The binder covers a mostly helical patch on a copper chaperone from Sinomicrobium, where a strip of hydrophobic side chains is bordered by charged ones. The binder is an antibody Fv with heavy and light chains. Nothing here is measured: structures and outcomes alike are computed predictions.

Target: MKKEIPAIVEIFRTDITDPVRADICALVLSRHFPHAGIDFDLEDTDHILRIEDSDIDPEGIISVLKSMGITGDLL

Starting design: VH: QVQLQESGPGLVKPSQTLSLSCTVSGGSIIEDFVVWSWIRQYPGKGLEWIGYILGGEIIRYNPSLKSRITISQHTSENQFSLKLNSVTVADTAVYYCARIAYDPDDHGAFDIWGQGTMVTVSS VL: QSVLTQPPSASGSPGQSVTISCTGTSSDVGILDDVSWYQHHPGKAPKLIISERNKRPSGVPDRFSGSKSGNTASLTVSGLQAEDEAEYYCSSNGPKPAYVFGGGTKLTVL

Here is the predicted structure of the unmutated complex.
């Protein structure tokens, strides 16, 4: 009998181009969403943010990005 | 004013591990949005970024060195450290610790540096 | 190839202006988007003098300015003074490595 919902993955395009800003962003996101898996792929032309969690609020993610001056679009 | 001070041995033998500490004074190592970094300067050459640590948990290394580096934060001692394994003469350099202060309107630059510590790798 | 190239030396007389260049050596040089400049007097800590967008930290004279055109970032020191004799390094952010430095320019005041 399964007791939990599988993890959900959401992918965002961002305007983050440098690793320091990405790492700071990851730290801030981890504090708002403490169970989330957070990964950046800055070599992708879309500067991808990947969020993995049991439940994801894409508007919440975008709101945190915006508070940091970062543009994020759900893909 | 925040100040940084490197400490560690000045002479290390080849194949050993170089261990350095950076003591932060006039401020706390756990400040939000502050990144602690190591940089080195070769004799007669330019600077090379080694790596940094953020929040005691997010660590990034220069790919050219990443198999040999460990950077750690020691919050109770207000310090962070560098270990570089399997050193050779090519690792002879002045080693600096430095701070990156994040600014949402600008990318981080190294705004505070230590005085540097000379490390010679020699038999 | 080196990612950031600086001339190894530069010189000027007191009161003149000197420009030090920092050139990306790859066609993929978004690396010049975040150029900063450091002044290093031997035996002292390096000092940040210019961050991207021509920002000067407190205590840095306004005779230091930064600019970028195409694939070249520039540091200009106007009203050259003896204390400006130092090594100057450009730096930029990239995805790998997160920070790169130019080879440095030794500025001599004649």
């Amino acid at each position: 009998m399964k007791k939990e919902i599988p993890a959900i993955v959401e992918i965002f395009r961002t305007d983050i181009t440098d690793p320091v800003r990405a790492d700071i962003c990851a730290l801030v996101l981890s504090r708002h969403f403490p169970h989330a898996g957070i990964d950046f792929d800055l070599e992708d032309t879309d500067h991808i943010l990947r969020i993995e969690d049991s439940d994801i609020d894409p508007e919440g993610i975008i709101s945190v990005l915006k508070s940091m001056g970062i543009t994020g679009d759900l893909l | 004013q925040v100040q940084l001070q490197e400490s560690g041995p000045g002479l290390v033998k080849p194949s050993q591990t170089l261990s350095l500490s950076c003591t932060v004074s006039g401020g706390s190592i756990i400040e939000d949005f502050v990144v602690w970094s190591w940089i080195r300067q070769y004799p007669g050459k330019g600077l090379e970024w080694i790596g940094y640590i953020l929040g005691g948990e997010i660590i990034r290394y220069n790919p050219s060195l990443k198999s040999r580096i460990t950077i750690s934060q020691h919050t109770s001692e207000n310090q962070f450290s560098l270990k570089l394994n399997s050193v050779t003469v090519a690792d002879t350099a002045v080693y600096y610790c430095a701070r990156i202060a994040y600014d949402p309107d600008d990318h981080g630059a190294f705004d505070i540096w230590g005085q540097g510590t000379m490390v010679t790798v020699s038999s | 190839q080196s990612v950031l190239t600086q001339p190894p030396s530069a010189s000027g007389s007191p009161g003149q202006s000197v420009t030090i260049s920092c050139t990306g050596t790859s066609s993929d040089v978004g690396i010049l988007d975040d150029v900063s400049w450091y002044q290093h007097h031997p035996g002292k800590a390096p000092k940040l003098i210019i961050s991207e967008r021509n920002k000067r930290p407190s205590g840095v004279p306004d005779r230091f300015s930064g600019s970028k055109s195409g694939n070249t970032a520039s540091l200009t020191v106007s009203g050259l003074q003896a204390e400006d004799e130092a090594e100057y390094y450009c730096s930029s952010n990239g995805p790998k490595p997160a920070y790169v430095f130019g080879g440095g320019t030794k500025l001599t005041v004649l």

Numbering runs sequentially along each chain. Binder residues are marked heavy or light, and unmarked residues belong to the target. Each round makes several replacements in the template, the best design so far.

At the start, heavy Phe33, Val35 and Leu54 cover target Ile24, Leu27 and Val28 between them. Heavy Tyr52 and Arg60 meet Asp23, heavy Asp32 pairs with Arg31, and light CDR3 lies along Asp18, Pro19 and Val20.

In round 1, what heavy Leu54→Phe, Ile58→Val, Arg60→Gln and Tyr102→Met do is sharply reduce predicted binding. No reliable pose emerges, so only the old contacts can be read. In the template, heavy Leu54 and Ile58 lie against Asp23 and Leu27, and heavy Tyr102 against Arg21 and Ile24. Neutral glutamine cannot reproduce the salt bridge from heavy Arg60 to Asp23.

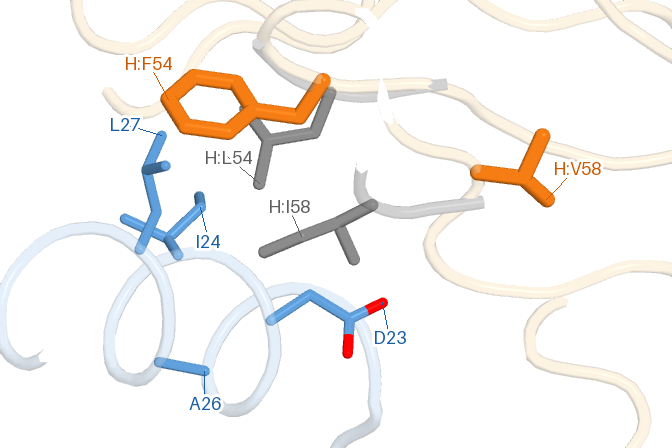
Heavy Leu54→Phe and Ile58→Val overlaid on the template pose near Asp23, Ile24 and Leu27, with old side chains gray, new ones orange and target residues blue. The close-ups each come from a single predicted structure, whose polar contacts are dashed; the text goes by what most predictions agree on, which may be fewer bonds.

With heavy Asp32→Asn, Tyr52→Phe, Leu54→Glu and Tyr102→Asn, the round 2 binder likely ranks far below the template. Its placement is uncertain. The replacements remove the charge that pairs with Arg31 and the hydroxyl that reaches Asp23, and heavy Glu54 would put an acid beside both Asp23 and the hydrophobic strip.

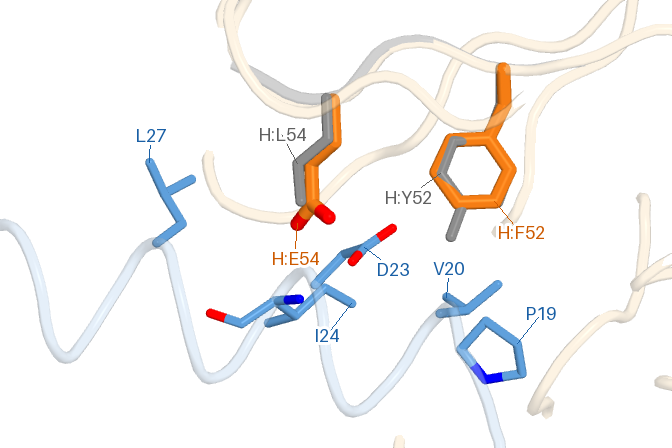
Heavy Leu54→Glu and Tyr52→Phe overlaid on the template pose near Val20, Asp23 and Leu27.

The round 3 mutant, heavy Tyr52→Trp, Leu54→Met and Pro104→Asn with light Asp34→Glu, is expected to bind far less avidly than the template. Again the model cannot place it securely. Tryptophan is bulkier than the tyrosine fitted against Val20 and Asp23, and light Glu34 retains a negative charge at a position near Asp18.

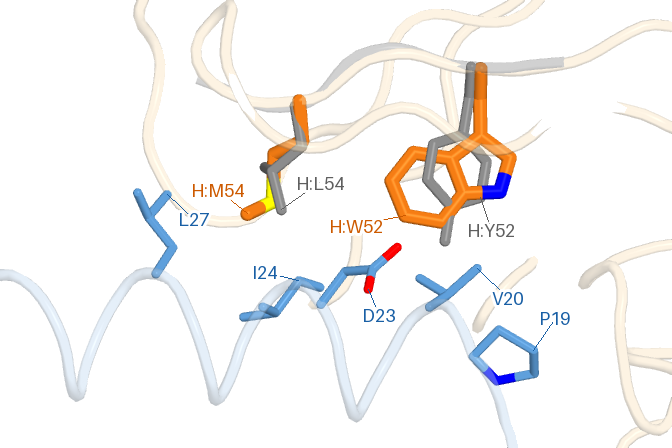
Heavy Leu54→Met and Tyr52→Trp overlaid on the template pose near Val20, Asp23 and Ile24.

Round 4 brings heavy Asp32→Ser, Tyr52→Lys, Arg60→Ser and Ile100→Met, and the predicted consequence for complex formation is a large loss. There is no dependable pose. The serines give up salt bridges to Arg31 and Asp23, and although lysine could pair with Asp23, it has no ring to lay against Val20.

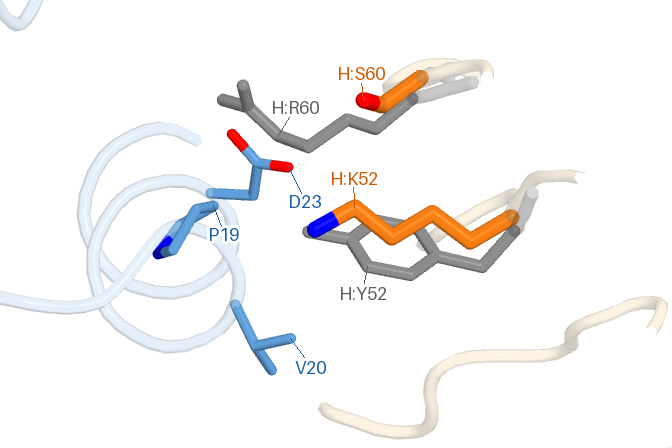
Heavy Tyr52→Lys and Arg60→Ser overlaid on the template pose near Pro19, Val20 and Asp23.

In round 5, the computed binding call for heavy Tyr52→Phe and Tyr102→His with light Gly94→Ala and Tyr99→Arg is a loss. Heavy Phe52 still touches Val20 but cannot hydrogen-bond to Asp23, and heavy His102 lets go of Arg21 and Ile24. Light Arg99 stays on Val20 and adds a salt bridge to Asp18, which apparently does not compensate.

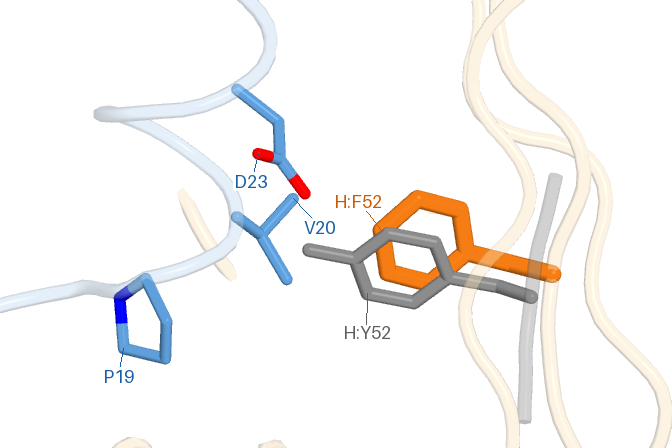
Heavy Tyr52→Phe beside Pro19, Val20 and Asp23.

What heavy Gly108→Val, light Gly94→Leu and light Pro95→Thr do in round 6 is boost predicted binding. Heavy Gly108 has no lasting contact, whereas valine rests against Val20 and Arg21, and light Asp34 gains a salt bridge to Arg21. The two light replacements only graze the target. Added hydrophobic packing is a plausible explanation, though the valine is not tested alone. This design becomes the template.

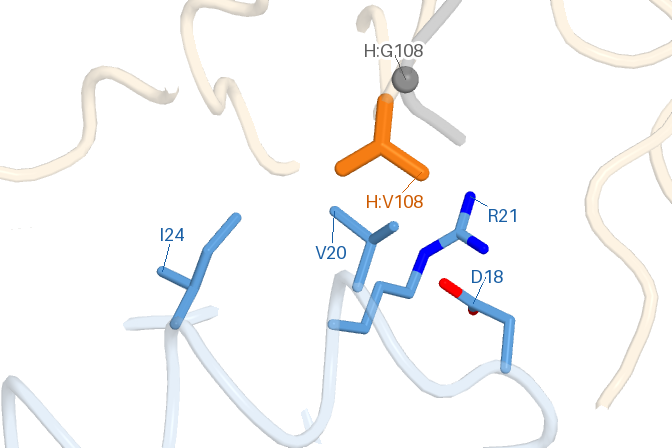
Heavy Gly108→Val among Asp18, Val20, Arg21 and Ile24.

With heavy Tyr102→Ser, Pro104→Glu and Val108→Asp plus light Thr95→Asp, the round 7 binder likely ranks below the template. Heavy Tyr102 now sits on Ile24 and Met68 and hydrogen-bonds to the Met68 backbone, a reach that serine lacks. Heavy Glu104 also leaves Met68. Heavy Asp108 trades Val20 and Arg21 for a spot beside Asp18, and light Asp95 lies near Glu43, so both probably meet repulsion.

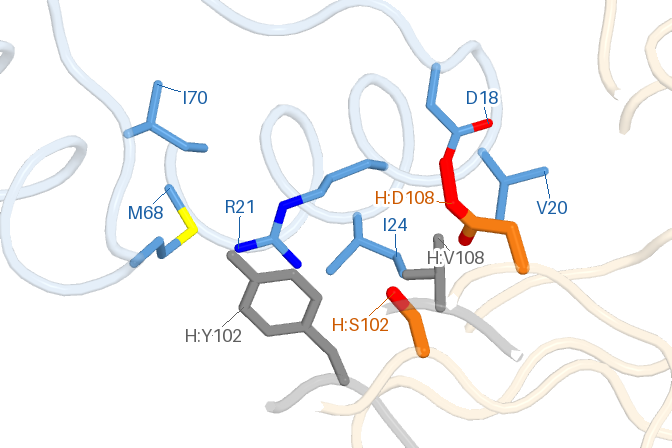
Heavy Val108→Asp and Tyr102→Ser near Asp18, Val20, Ile24 and Met68.

The round 8 mutant, heavy Leu54→Tyr and Tyr102→Asp with light Leu94→His and Tyr99→Phe, is predicted to bind much less avidly than the template. Heavy Asp102 forms a salt bridge with Arg21, but light Asp34 loses its own, and heavy positions 102 and 104 both leave Met68. Heavy Tyr54 keeps Ile24 and Leu27 but not Asp23. One new ion pair seems poor payment for this much packing.

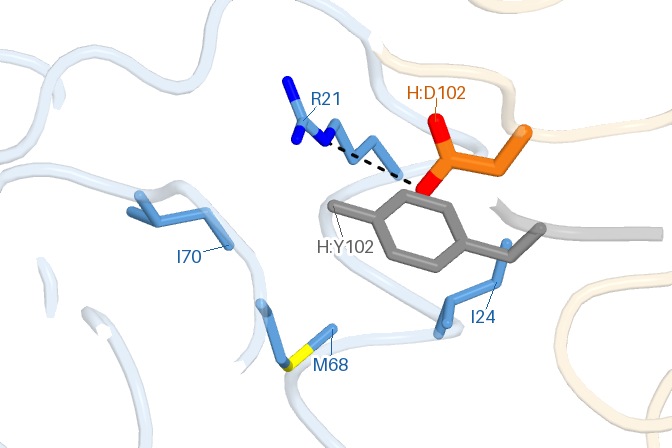
Heavy Tyr102→Asp near Arg21, Ile24 and Met68.

Round 9 introduces heavy Arg60→Gly and Ile100→Leu with light Thr95→Tyr and Tyr99→Gly, and the modelled consequence is a steep drop in binding. The glycines remove the salt bridge to Asp23 and a ring that covers Val20. Heavy Leu100 moves onto Val20 as heavy Val108 comes off it, and light Lys96 pairs with Glu43, but the gains evidently fall short.

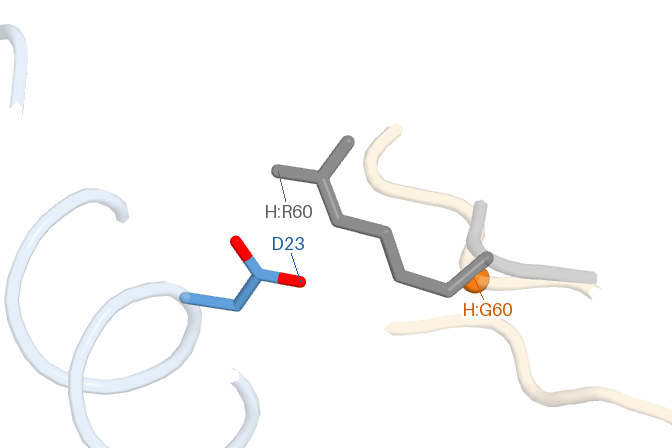
Heavy Arg60→Gly opposite Asp23.

In round 10, the predicted binding call for heavy Phe33→Asn, Tyr52→Phe, Leu54→Trp and Pro104→Gly is a large loss. No trustworthy pose is found. The replacements take away the ring on Val28, a hydrogen bond to Asp23 and the proline on Met68, while tryptophan may crowd the space that leucine fills.

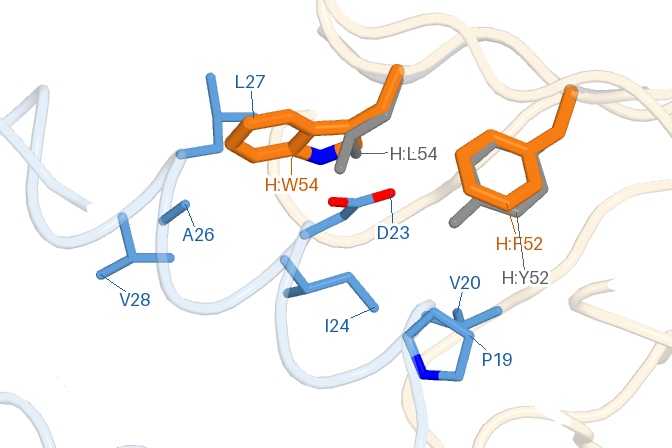
Heavy Leu54→Trp and Tyr52→Phe overlaid on the template pose near Val20, Asp23, Ile24 and Leu27.

In round 11, heavy Phe33→Tyr and Val34→Ile with light Leu32→Gly and Ala98→Pro raise predicted binding. Heavy Tyr33 keeps Val28 and extends to Met68, while neighboring heavy Asp32 settles against Leu27 and Arg31. Light Pro98 touches Pro19 as alanine does, and light Lys96 pairs with Glu43. The other two replacements make no steady contact, so any effect of theirs is presumably indirect. All four pass into the template.

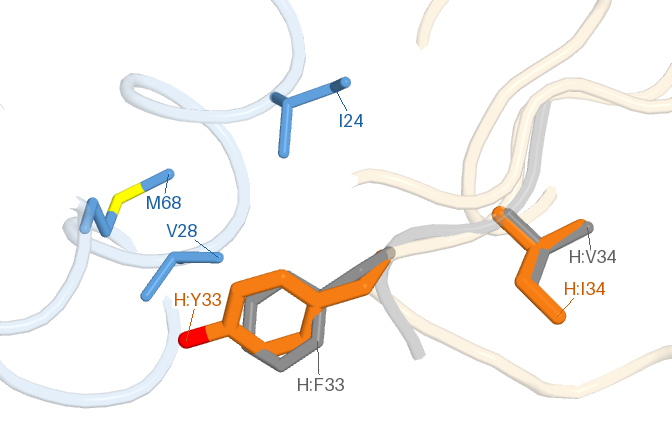
Heavy Phe33→Tyr and Val34→Ile, with Ile24, Val28 and Met68.

With heavy Tyr102→His, light Asp34→Ser and light Lys96→Thr, the round 12 binder likely falls below the template. Histidine still touches Ile24 and Met68 but loses Arg21 and the backbone hydrogen bond, probably because it is shorter than tyrosine. The light replacements drop salt bridges to Arg21 and Glu43, and light Asn93 no longer hydrogen-bonds to Asp18.

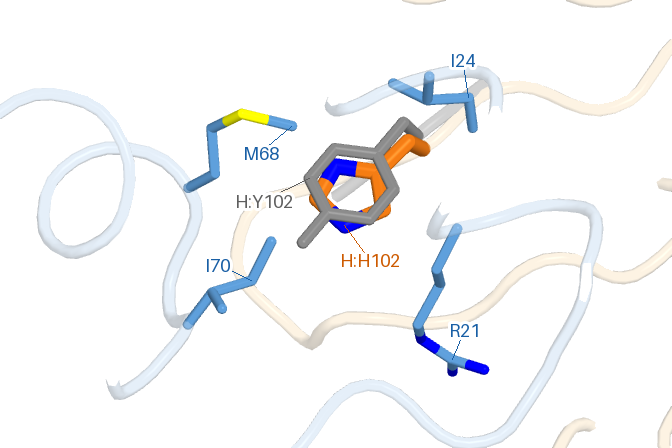
Heavy Tyr102→His near Arg21, Ile24 and Met68.

The round 13 mutant, heavy Glu31→Ser, Gly55→Asn and His107→Gly with light Asn93→His, is expected to bind more avidly than the template. The contacts do not explain why. The heavy positions graze the target at most, and light His93 lies against Asp18 without the hydrogen bond that asparagine makes. Heavy Tyr33 also leaves Met68, and light Lys96 leaves Glu43. This design is carried forward as the template.

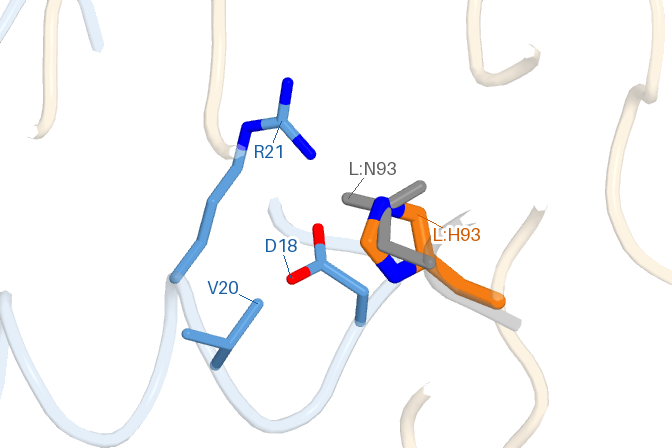
Light Asn93→His near Asp18, Val20 and Arg21.

Round 14 combines heavy Val35→Leu with light Arg53→Val and Leu94→Asp, and the predicted consequence for binding is little or no difference. The longer heavy Leu35 adds Val20 to its contact with Ile24, and light Val53 removes a positive charge near Arg21. Both look favorable, but they either matter little or are offset. The template stays as it is.

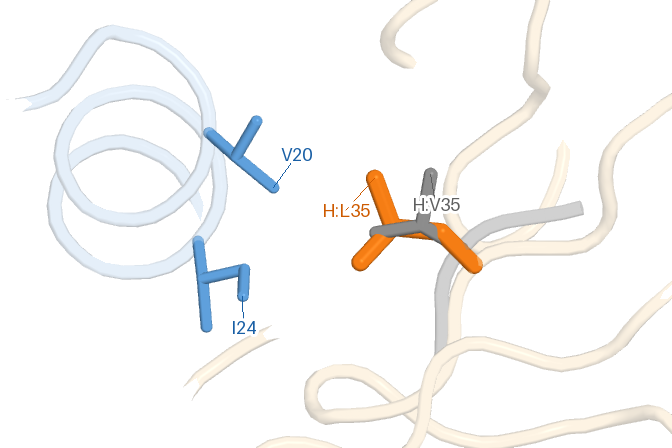
Heavy Val35→Leu beside Val20 and Ile24.

In round 15, the computed binding call for heavy Tyr33→Phe, Ile58→Asn and Arg60→Asn with light Pro98→Trp is a severe loss. Heavy Phe33 still covers Val28 and adds Ile24. Neither asparagine holds Asp23, however, and light Trp98 only brushes Pro19. Heavy Glu57 also loses Leu27 and its salt bridge to Arg31, suggesting that heavy CDR2 has loosened along the helix.

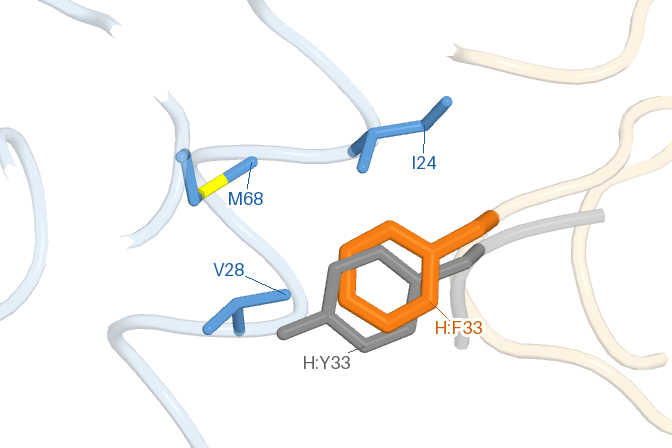
Heavy Tyr33→Phe near Ile24, Val28 and Met68.

What heavy Tyr52→Ile, Ile58→Asp and Gly107→Pro with light Arg53→Leu do in round 16 is greatly weaken predicted binding. Heavy Ile52 keeps neither the contact with Val20 nor the hydrogen bond to Asp23. Heavy Asp58 hardly reaches Asp23, whose charge it shares, and heavy Asp32 and Glu57 slip off Leu27. New contacts with Asp18, Arg21 and Glu43 do not appear to make up for this.

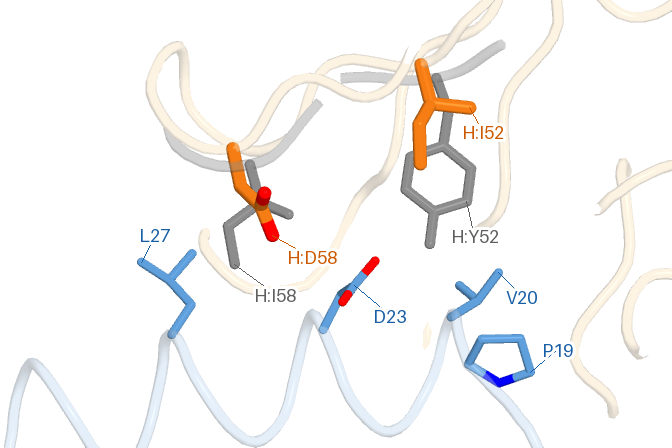
Heavy Tyr52→Ile and Ile58→Asp near Val20, Asp23 and Leu27.

The best design overall comes from round 13 and includes the replacements of rounds 6 and 11. It has a confidently modelled interface and is predicted to bind far better than the start.

Final design: VH: QVQLQESGPGLVKPSQTLSLSCTVSGGSIISDYIVWSWIRQYPGKGLEWIGYILNGEIIRYNPSLKSRITISQHTSENQFSLKLNSVTVADTAVYYCARIAYDPDDGVAFDIWGQGTMVTVSS VL: QSVLTQPPSASGSPGQSVTISCTGTSSDVGIGDDVSWYQHHPGKAPKLIISERNKRPSGVPDRFSGSKSGNTASLTVSGLQAEDEAEYYCSSHLTKPPYVFGGGTKLTVL

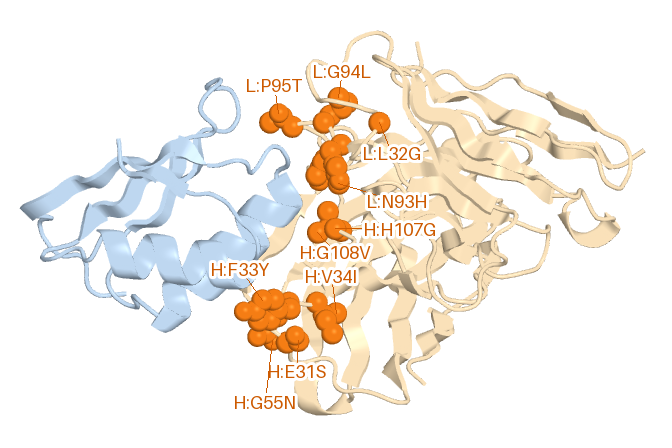
The final complex, with the target pale blue, the binder pale orange and side chains that differ from the start as orange spheres.

The predictions favor a binder that covers the hydrophobic strip and gives polar partners to its edges. Asp23 takes a tyrosine hydroxyl at heavy 52 and an arginine at heavy 60, with aliphatic Leu54 and Ile58 of the same chain alongside. Heavy Tyr102 suits the span from Ile24 to Met68, offering both a ring and a hydrogen bond. Every variant that alters one of these five positions ranks lower, though always with other replacements present.

Around that core, the favored design has an aromatic at heavy 33 for Val28, small hydrophobic side chains at heavy 35 and 108 for Ile24 and Val20, and light Pro98 and Tyr99 over Pro19 and Val20. Acids answer the target's arginines, with heavy Asp32 and Glu57 at Arg31 and light Glu52 at Arg21, while the salt bridge to Glu43 seems dispensable. The predictions disfavor new acids facing Asp18 or Asp23, bulky rings at heavy 54, and giving up core packing for a peripheral salt bridge.